A surface rich in arginine and lysine poses a particular problem for a binder. These side chains end in positive charges that water solvates well, but their stems are long, flexible and greasy, so a partner can offer them acids, nonpolar surface or both. The site considered here, on a SET domain-containing protein from Pseudomonadota, mixed such residues with a few hydrophobic ones and some exposed backbone.

Target sequence: MPAIASRKSYRVGRSKTGLGLFATMPIKKGTRIIRYFGPILDCRIPEHDEIENKYLFELNGRWTIDGSVRKNLARYINHSCRPNAESDVRPRERKVFIRAIKNIEPGDEINYDYGSDYFKAYLKPIGCKCPSCENKRKKQRAEARAERAKVKARAERKAQKAGAKSLKKSTKKKKLNGHAVAKKSRARA

Starting minibinder, 63 residues: QREFESESDRNFYYELRSAIKELIEEEGGSVSKEAIADHYGYNSEEDDESEPSLLQEFVEEIA

All structures and changes in binding described here came from calculation, with nothing measured in the laboratory.

At the start, the binder's first helix ran from the target's Arg14 and Leu19 to its Arg70 and Lys71. The second helix and the following loop met the target strand containing Arg11 and Val12. A script chose the mutations, which all refer to the binder, and each design was compared with its parent sequence, the highest ranked up to that point.

## Design 1: Asn43Asp

Asn43Asp left predicted binding about the same. This loop asparagine had only grazed the target's Arg7, and the aspartate found no lasting partner for its charge. Elsewhere, binder Glu51 gained a salt bridge to target Arg11 and binder Ser8 lost touch with target Lys16. The mutation was not kept.

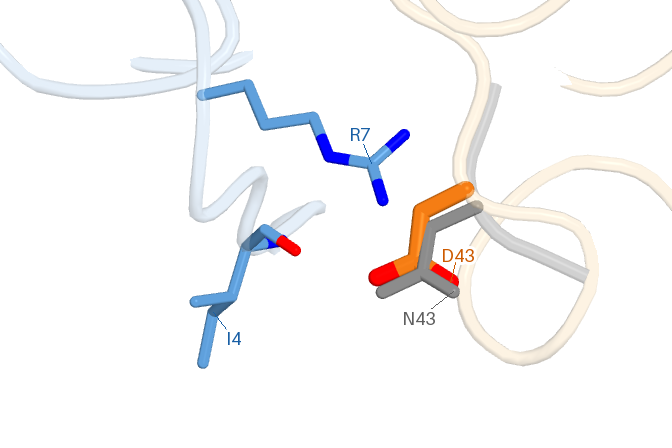
Asn43Asp near target Ile4 and Arg7, with the old side chain gray, the new one orange and target residues blue. Dashes in these pictures mark polar contacts in a single prediction; the discussion ignores those that don't recur across predictions.

## Design 2: Leu16Phe

With Leu16Phe, in the first helix, the modelled interaction got stronger. Leucine had hardly reached the target's Leu19, whereas the larger phenylalanine rested against it, probably burying more nonpolar surface. Binder Glu51 also picked up contacts with target Arg11 and Gly13. This design became the parent sequence.

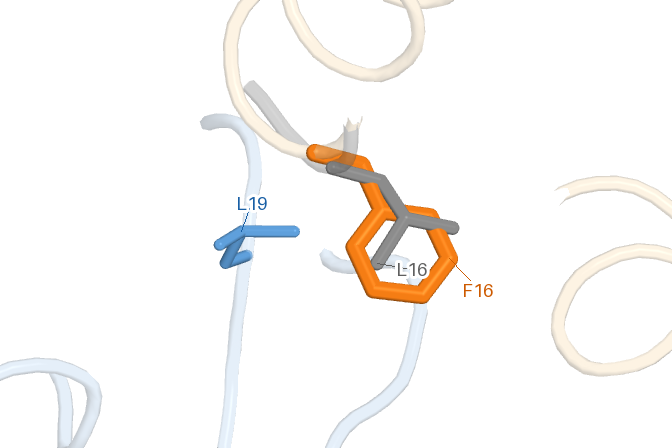
Leu16Phe beside target Leu19.

## Design 3: Tyr42Met

Tyr42Met was strongly disfavored by the calculation. The loop tyrosine had lain against the target's Arg11 and Val12 and hydrogen-bonded to the Val12 backbone. With methionine, the binder could not be placed reliably. Methionine has neither a flat ring nor a hydroxyl, and either loss may have mattered.

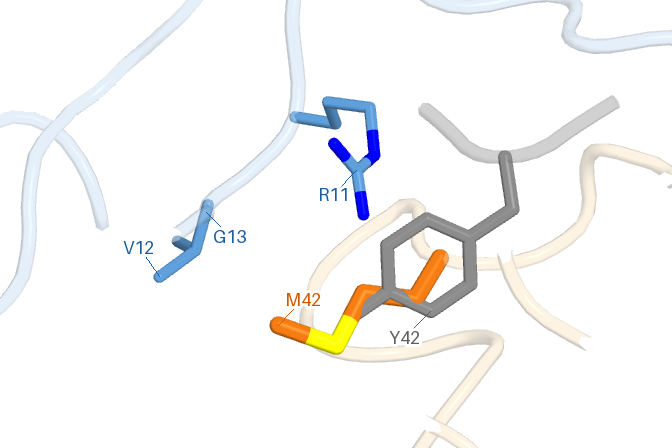
Tyr42Met with target Arg11, Val12 and Gly13.

## Design 4: Leu23Tyr

Leu23Tyr ranked higher and was carried forward. In the first helix, leucine had touched only the target's Arg70, while tyrosine reached Lys71 as well. A broad ring suits the long stems of basic residues, which may explain the gain. It came even though binder Glu27 lost its salt bridge to Lys71 and binder Glu51 lost its new contacts.

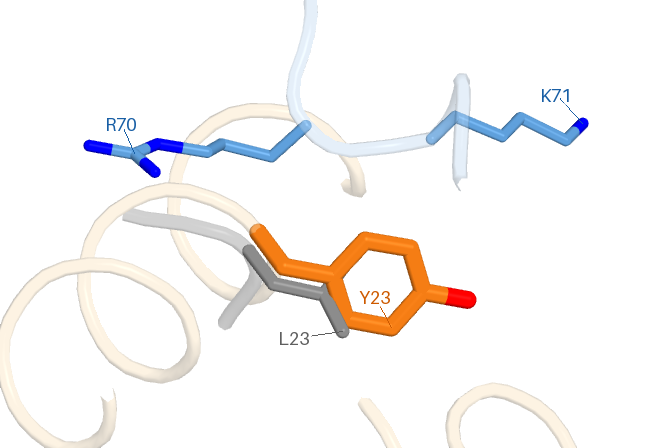
Leu23Tyr next to target Arg70 and Lys71.

## Design 5: Phe12His/Glu22Ile/Glu26Asn/Tyr42Ala

Phe12His/Glu22Ile/Glu26Asn/Tyr42Ala was predicted to bind much more weakly, and no dependable complex emerged. In the parent, Phe12 had covered the target's Gly13, Arg14 and Leu19, Glu22 had paired with Arg70, and Glu26 had hydrogen-bonded to the backbone of Arg70 and Lys71. Those contacts and the Tyr42 ring were disturbed together, so no single mutation could be blamed.

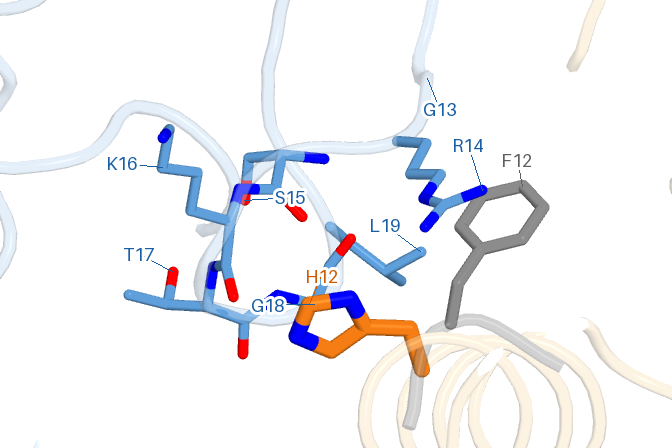
Phe12His, overlaid on the parent's pose, with target residues Gly13 through Leu19.

## Design 6: Phe12Val/Tyr40Phe/Glu46Asp

Phe12Val/Tyr40Phe/Glu46Asp ranked far lower. Valine met the target's Arg14 and Gly18 but gave up Gly13 and Leu19, the binder shifted, and its Tyr23 came away from target Arg70. Phe40, in the second helix, preserved the tyrosine's contacts with target Val12 and Leu73, while loop position 46 had been marginal already. Shrinking residue 12 was a plausible cause, though it was not tested alone.

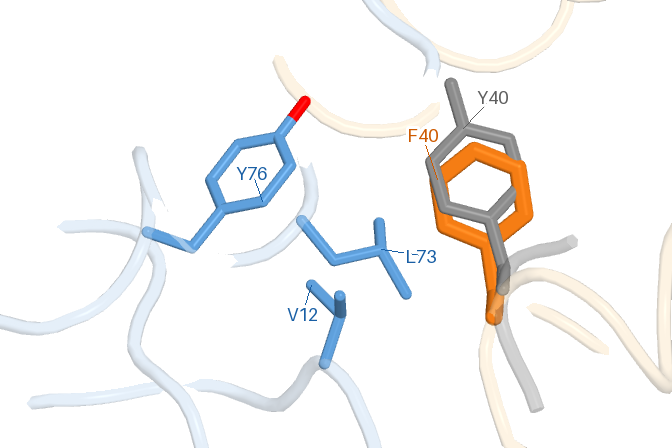
Tyr40Phe with target Val12, Leu73 and Tyr76.

## Design 7: Glu22Gln/Gly41Leu/Asn43Thr

The modelled interaction got much weaker with Glu22Gln/Gly41Leu/Asn43Thr, and the binder's placement became uncertain. Glutamine removed the charge that had paired with the target's Arg70. Leucine added bulk where the loop skirted target Tyr10 and Arg11, possibly crowding it, while Asn43 had made little contact. These effects could not be separated.

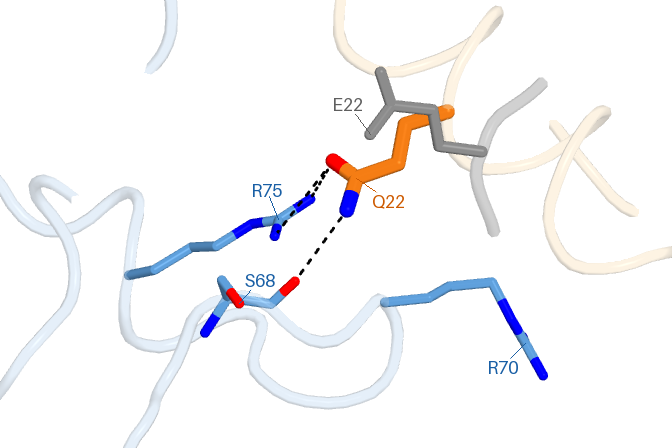
Glu22Gln with target Ser68, Arg70 and Arg75.

## Design 8: Ser8Gln/Asp9Tyr/Phe12Thr

Ser8Gln/Asp9Tyr/Phe12Thr, all in the first helix, was expected to be a far weaker binder. Gln8 gained a hydrogen bond to the backbone of target Ser15. However, Tyr9 touched target Arg14 without the aspartate's salt bridge, and Thr12 retained Arg14 and Leu19 but lost Gly13. Removing both an acid and a ring around Arg14 may have outweighed the new bond.

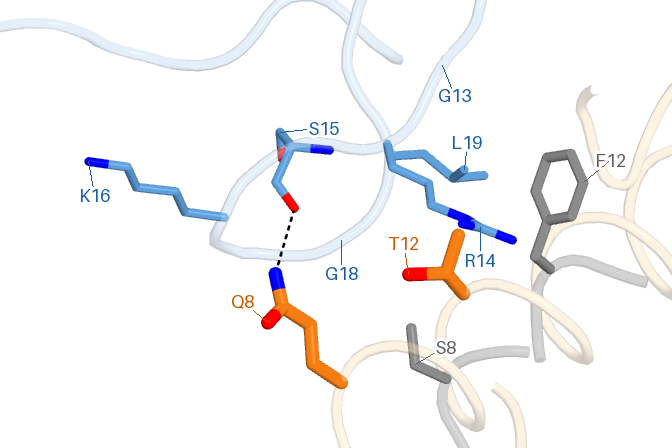
Phe12Thr and Ser8Gln with target Gly13 through Lys16, Gly18 and Leu19.

## Design 9: Tyr23Glu

The calculation heavily disfavored Tyr23Glu and gave no trustworthy arrangement of the chains. An acid might seem a natural partner for the target's Arg70 and Lys71, but it offers their stems little nonpolar surface. Since leucine had worked here and tyrosine had ranked higher, this position appeared to need hydrophobic bulk more than charge.

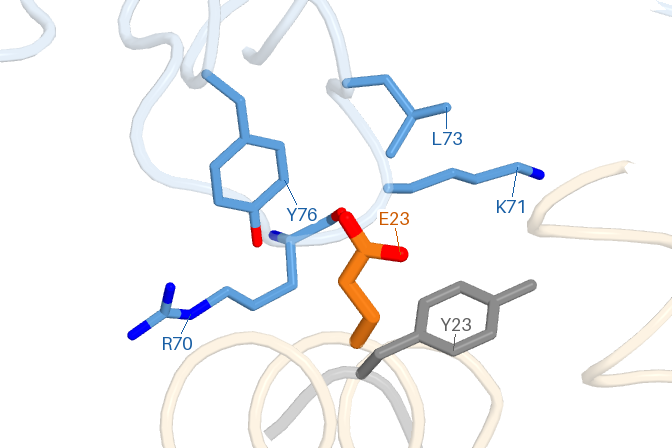
Tyr23Glu, overlaid on the parent's pose, with target Arg70, Lys71, Leu73 and Tyr76.

## Design 10: Asp48Glu

Asp48Glu made no appreciable difference to the ranking and was not retained. Neither acid at this loop position held a contact with the target, so the extra methylene had little to act on.

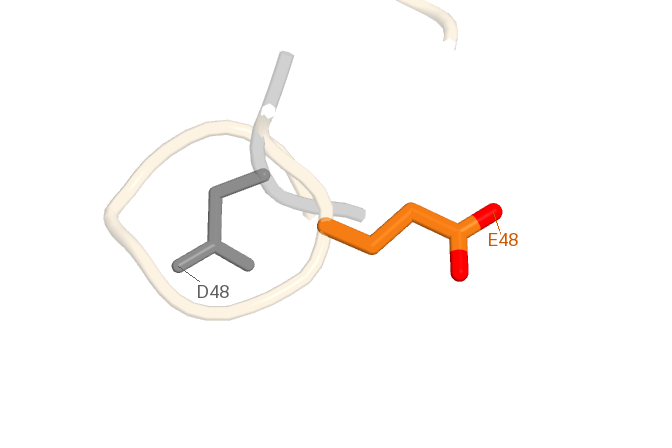
Asp48Glu, with no target residue near enough to be drawn.

## Design 11: Phe12Leu/Glu15Gln/Glu22Met/Tyr23Trp

Phe12Leu/Glu15Gln/Glu22Met/Tyr23Trp ranked much lower, with no well-defined binding geometry. The mutations altered both of the first helix's contact patches: positions 12 and 15 by the target's Leu19, and positions 22 and 23 by its Arg70. The lost ring, the lost salt bridge or the bulkier tryptophan could each have contributed.

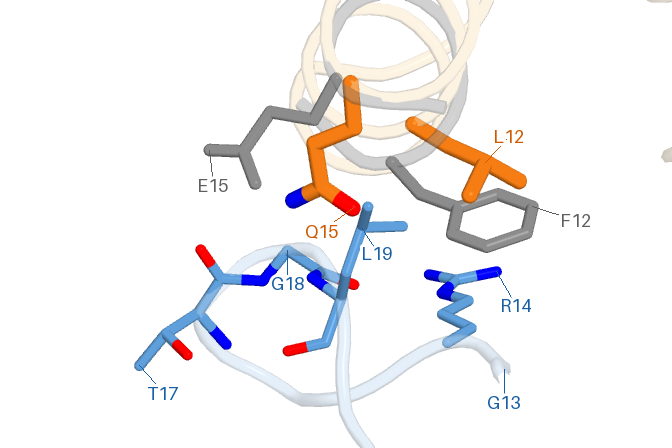
Glu15Gln and Phe12Leu, overlaid on the parent's pose, with target Gly13, Arg14, Thr17, Gly18 and Leu19.

## Design 12: Ser8Glu

Ser8Glu was predicted to bind about as tightly as the parent, which stayed in place. Serine had only brushed the target, whereas glutamate formed a salt bridge with its Arg14 and leaned on Lys16. Exposed ion pairs often gain little over solvation by water, which may be why the ranking held still.

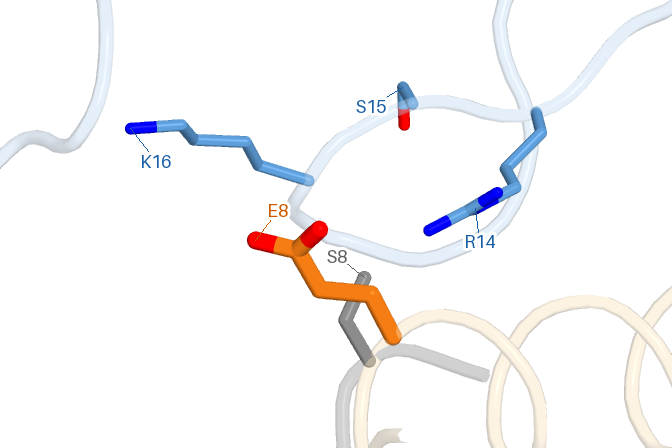
Ser8Glu beside target Arg14, Ser15 and Lys16.

## Design 13: Glu15Asp

With Glu15Asp, the modelled interaction was essentially unchanged. Both acids lay against the target's Leu19, suggesting that this helix position did not need glutamate's extra length. The parent kept Glu15.

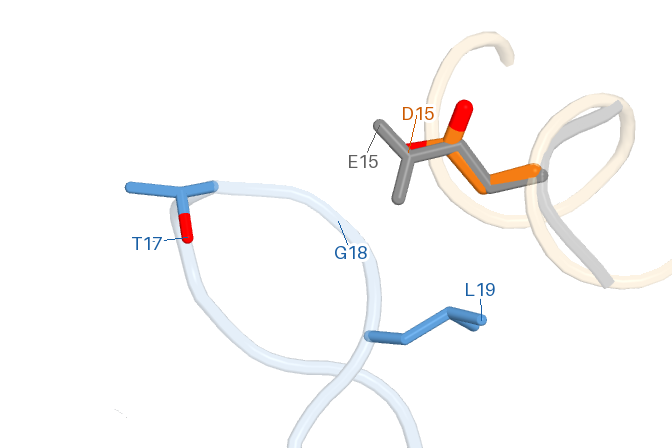
Glu15Asp with target Thr17, Gly18 and Leu19.

## Design 14: Phe12Tyr/Ser18Asp/Ile20Val/Asp48Glu

Phe12Tyr/Ser18Asp/Ile20Val/Asp48Glu was favored by the calculation and became the parent sequence. Tyrosine preserved the ring's contacts with the target's Gly13, Arg14 and Leu19, while Asp18, Val20 and Glu48 had no persistent target partners. Nearby, binder Glu15 added a contact with target Gly18, and binder Phe16 with target Val12. The helix may have settled more snugly, but the gain could not be assigned to one mutation.

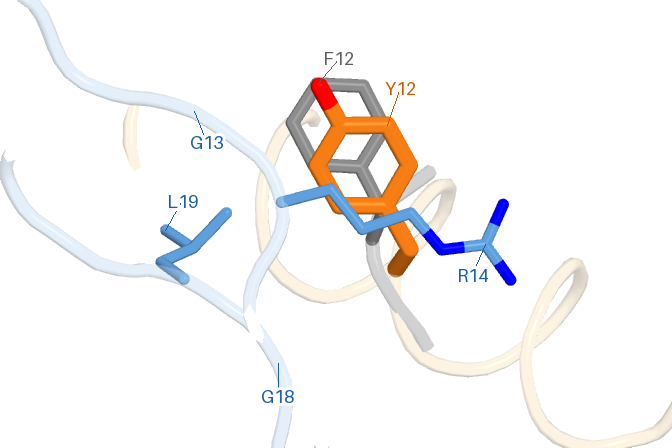
Phe12Tyr with target Gly13, Arg14, Gly18 and Leu19.

## Design 15: Ser8Glu/Lys33Leu/Asn43Asp

Ser8Glu/Lys33Leu/Asn43Asp was expected to be a stronger binder, and all three mutations were kept. Position 8 retained a hydrogen bond from its backbone to the target's Arg14 but lost the serine's side-chain bond. Leu33, in the second helix, and Asp43 stayed clear of the target. In the binder's loop, Glu46 and Glu49 replaced Asp47 as partners of target Arg11.

Each mutation made the binder more negative, which could suit this basic site. Yet Ser8Glu and Asn43Asp had been neutral alone in earlier parents, and Lys33Leu was never isolated, so the cause remained open.

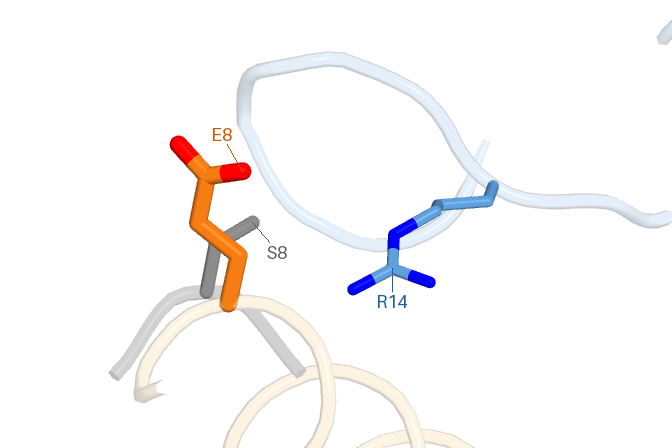
Ser8Glu beside target Arg14.

## Design 16: Glu27Asp

Glu27Asp was predicted to bind far more weakly. The shorter acid actually formed a salt bridge with the target's Lys71, which glutamate had scarcely reached. However, binder Glu26 lost its hydrogen bond to the Lys71 backbone, and binder Glu46 its pairing with target Arg11. Aspartate is also a poorer helix former, although the contacts did not fully explain so large a drop.

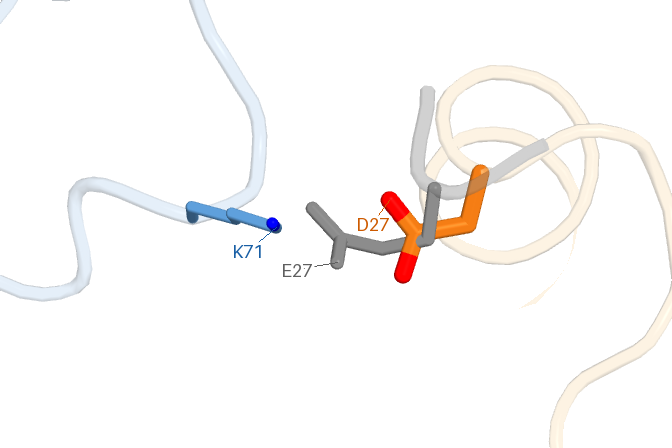
Glu27Asp next to target Lys71.

## Design 17: Glu8Ala/Tyr12Phe/Tyr23Phe

Glu8Ala/Tyr12Phe/Tyr23Phe fell far below the parent in the ranking. Both phenylalanines kept the tyrosines' packing partners, but Ala8 lost the hydrogen bond to target Arg14. Binder His39 gained a bond to the target's Arg70 backbone, while binder Glu46 and Glu49 both let go of target Arg11. Whether the missing charge or the missing hydroxyls mattered more was unresolved.

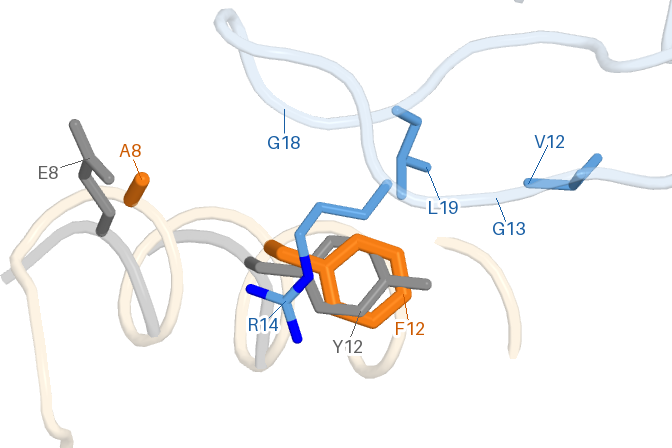
Tyr12Phe and Glu8Ala with target Val12, Gly13, Arg14, Gly18 and Leu19.

## What the target wants

Design 15 was the best overall, ranking far above the start with a confidently predicted interface. It carried Ser8Glu/Phe12Tyr/Leu16Phe/Ser18Asp/Ile20Val/Leu23Tyr/Lys33Leu/Asn43Asp/Asp48Glu.

Final sequence: QREFESEEDRNYYYEFRDAVKEYIEEEGGSVSLEAIADHYGYDSEEDEESEPSLLQEFVEEIA

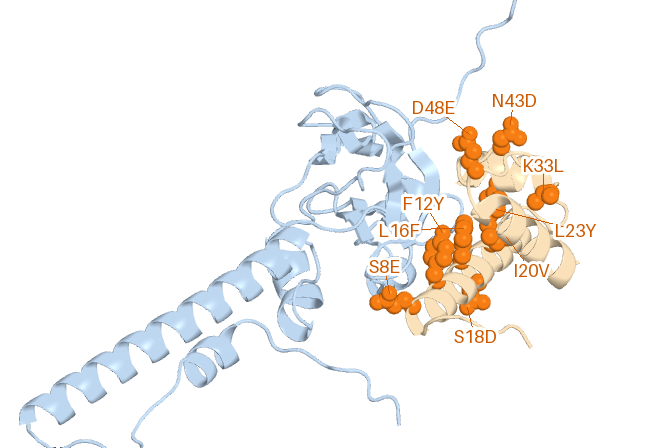
The final complex, with the target pale blue, the binder pale orange and side chains that differ from the start as orange spheres.

The predictions favored aromatic rings at the heart of the contacts. Single mutations supported binder Phe16 against target Leu19, Tyr23 along Arg70 and Lys71, and Tyr42 by Arg11 and Val12. A ring at binder position 12, over Gly13, Arg14 and Leu19, also looked important, though it was only changed in combinations. Binder His39 and Tyr40 covered target Leu73 and, with Gly41, hydrogen-bonded to the target through their backbones.

Around these, the favored designs placed acids: Asp9 at target Arg14, Glu22 at Arg70, Glu26 at the backbone of Arg70 and Lys71, and loop glutamates at Arg11. Positions 8, 15, 43 and 48 tolerated the single changes tried. The calculations argued against trading the rings at 23 and 42 for an acid or a flexible chain, against shortening Glu27 and, less directly, against shrinking residue 12 or neutralizing Asp9 and Glu22. An added salt bridge was not, by itself, a reliable route to tighter predicted binding.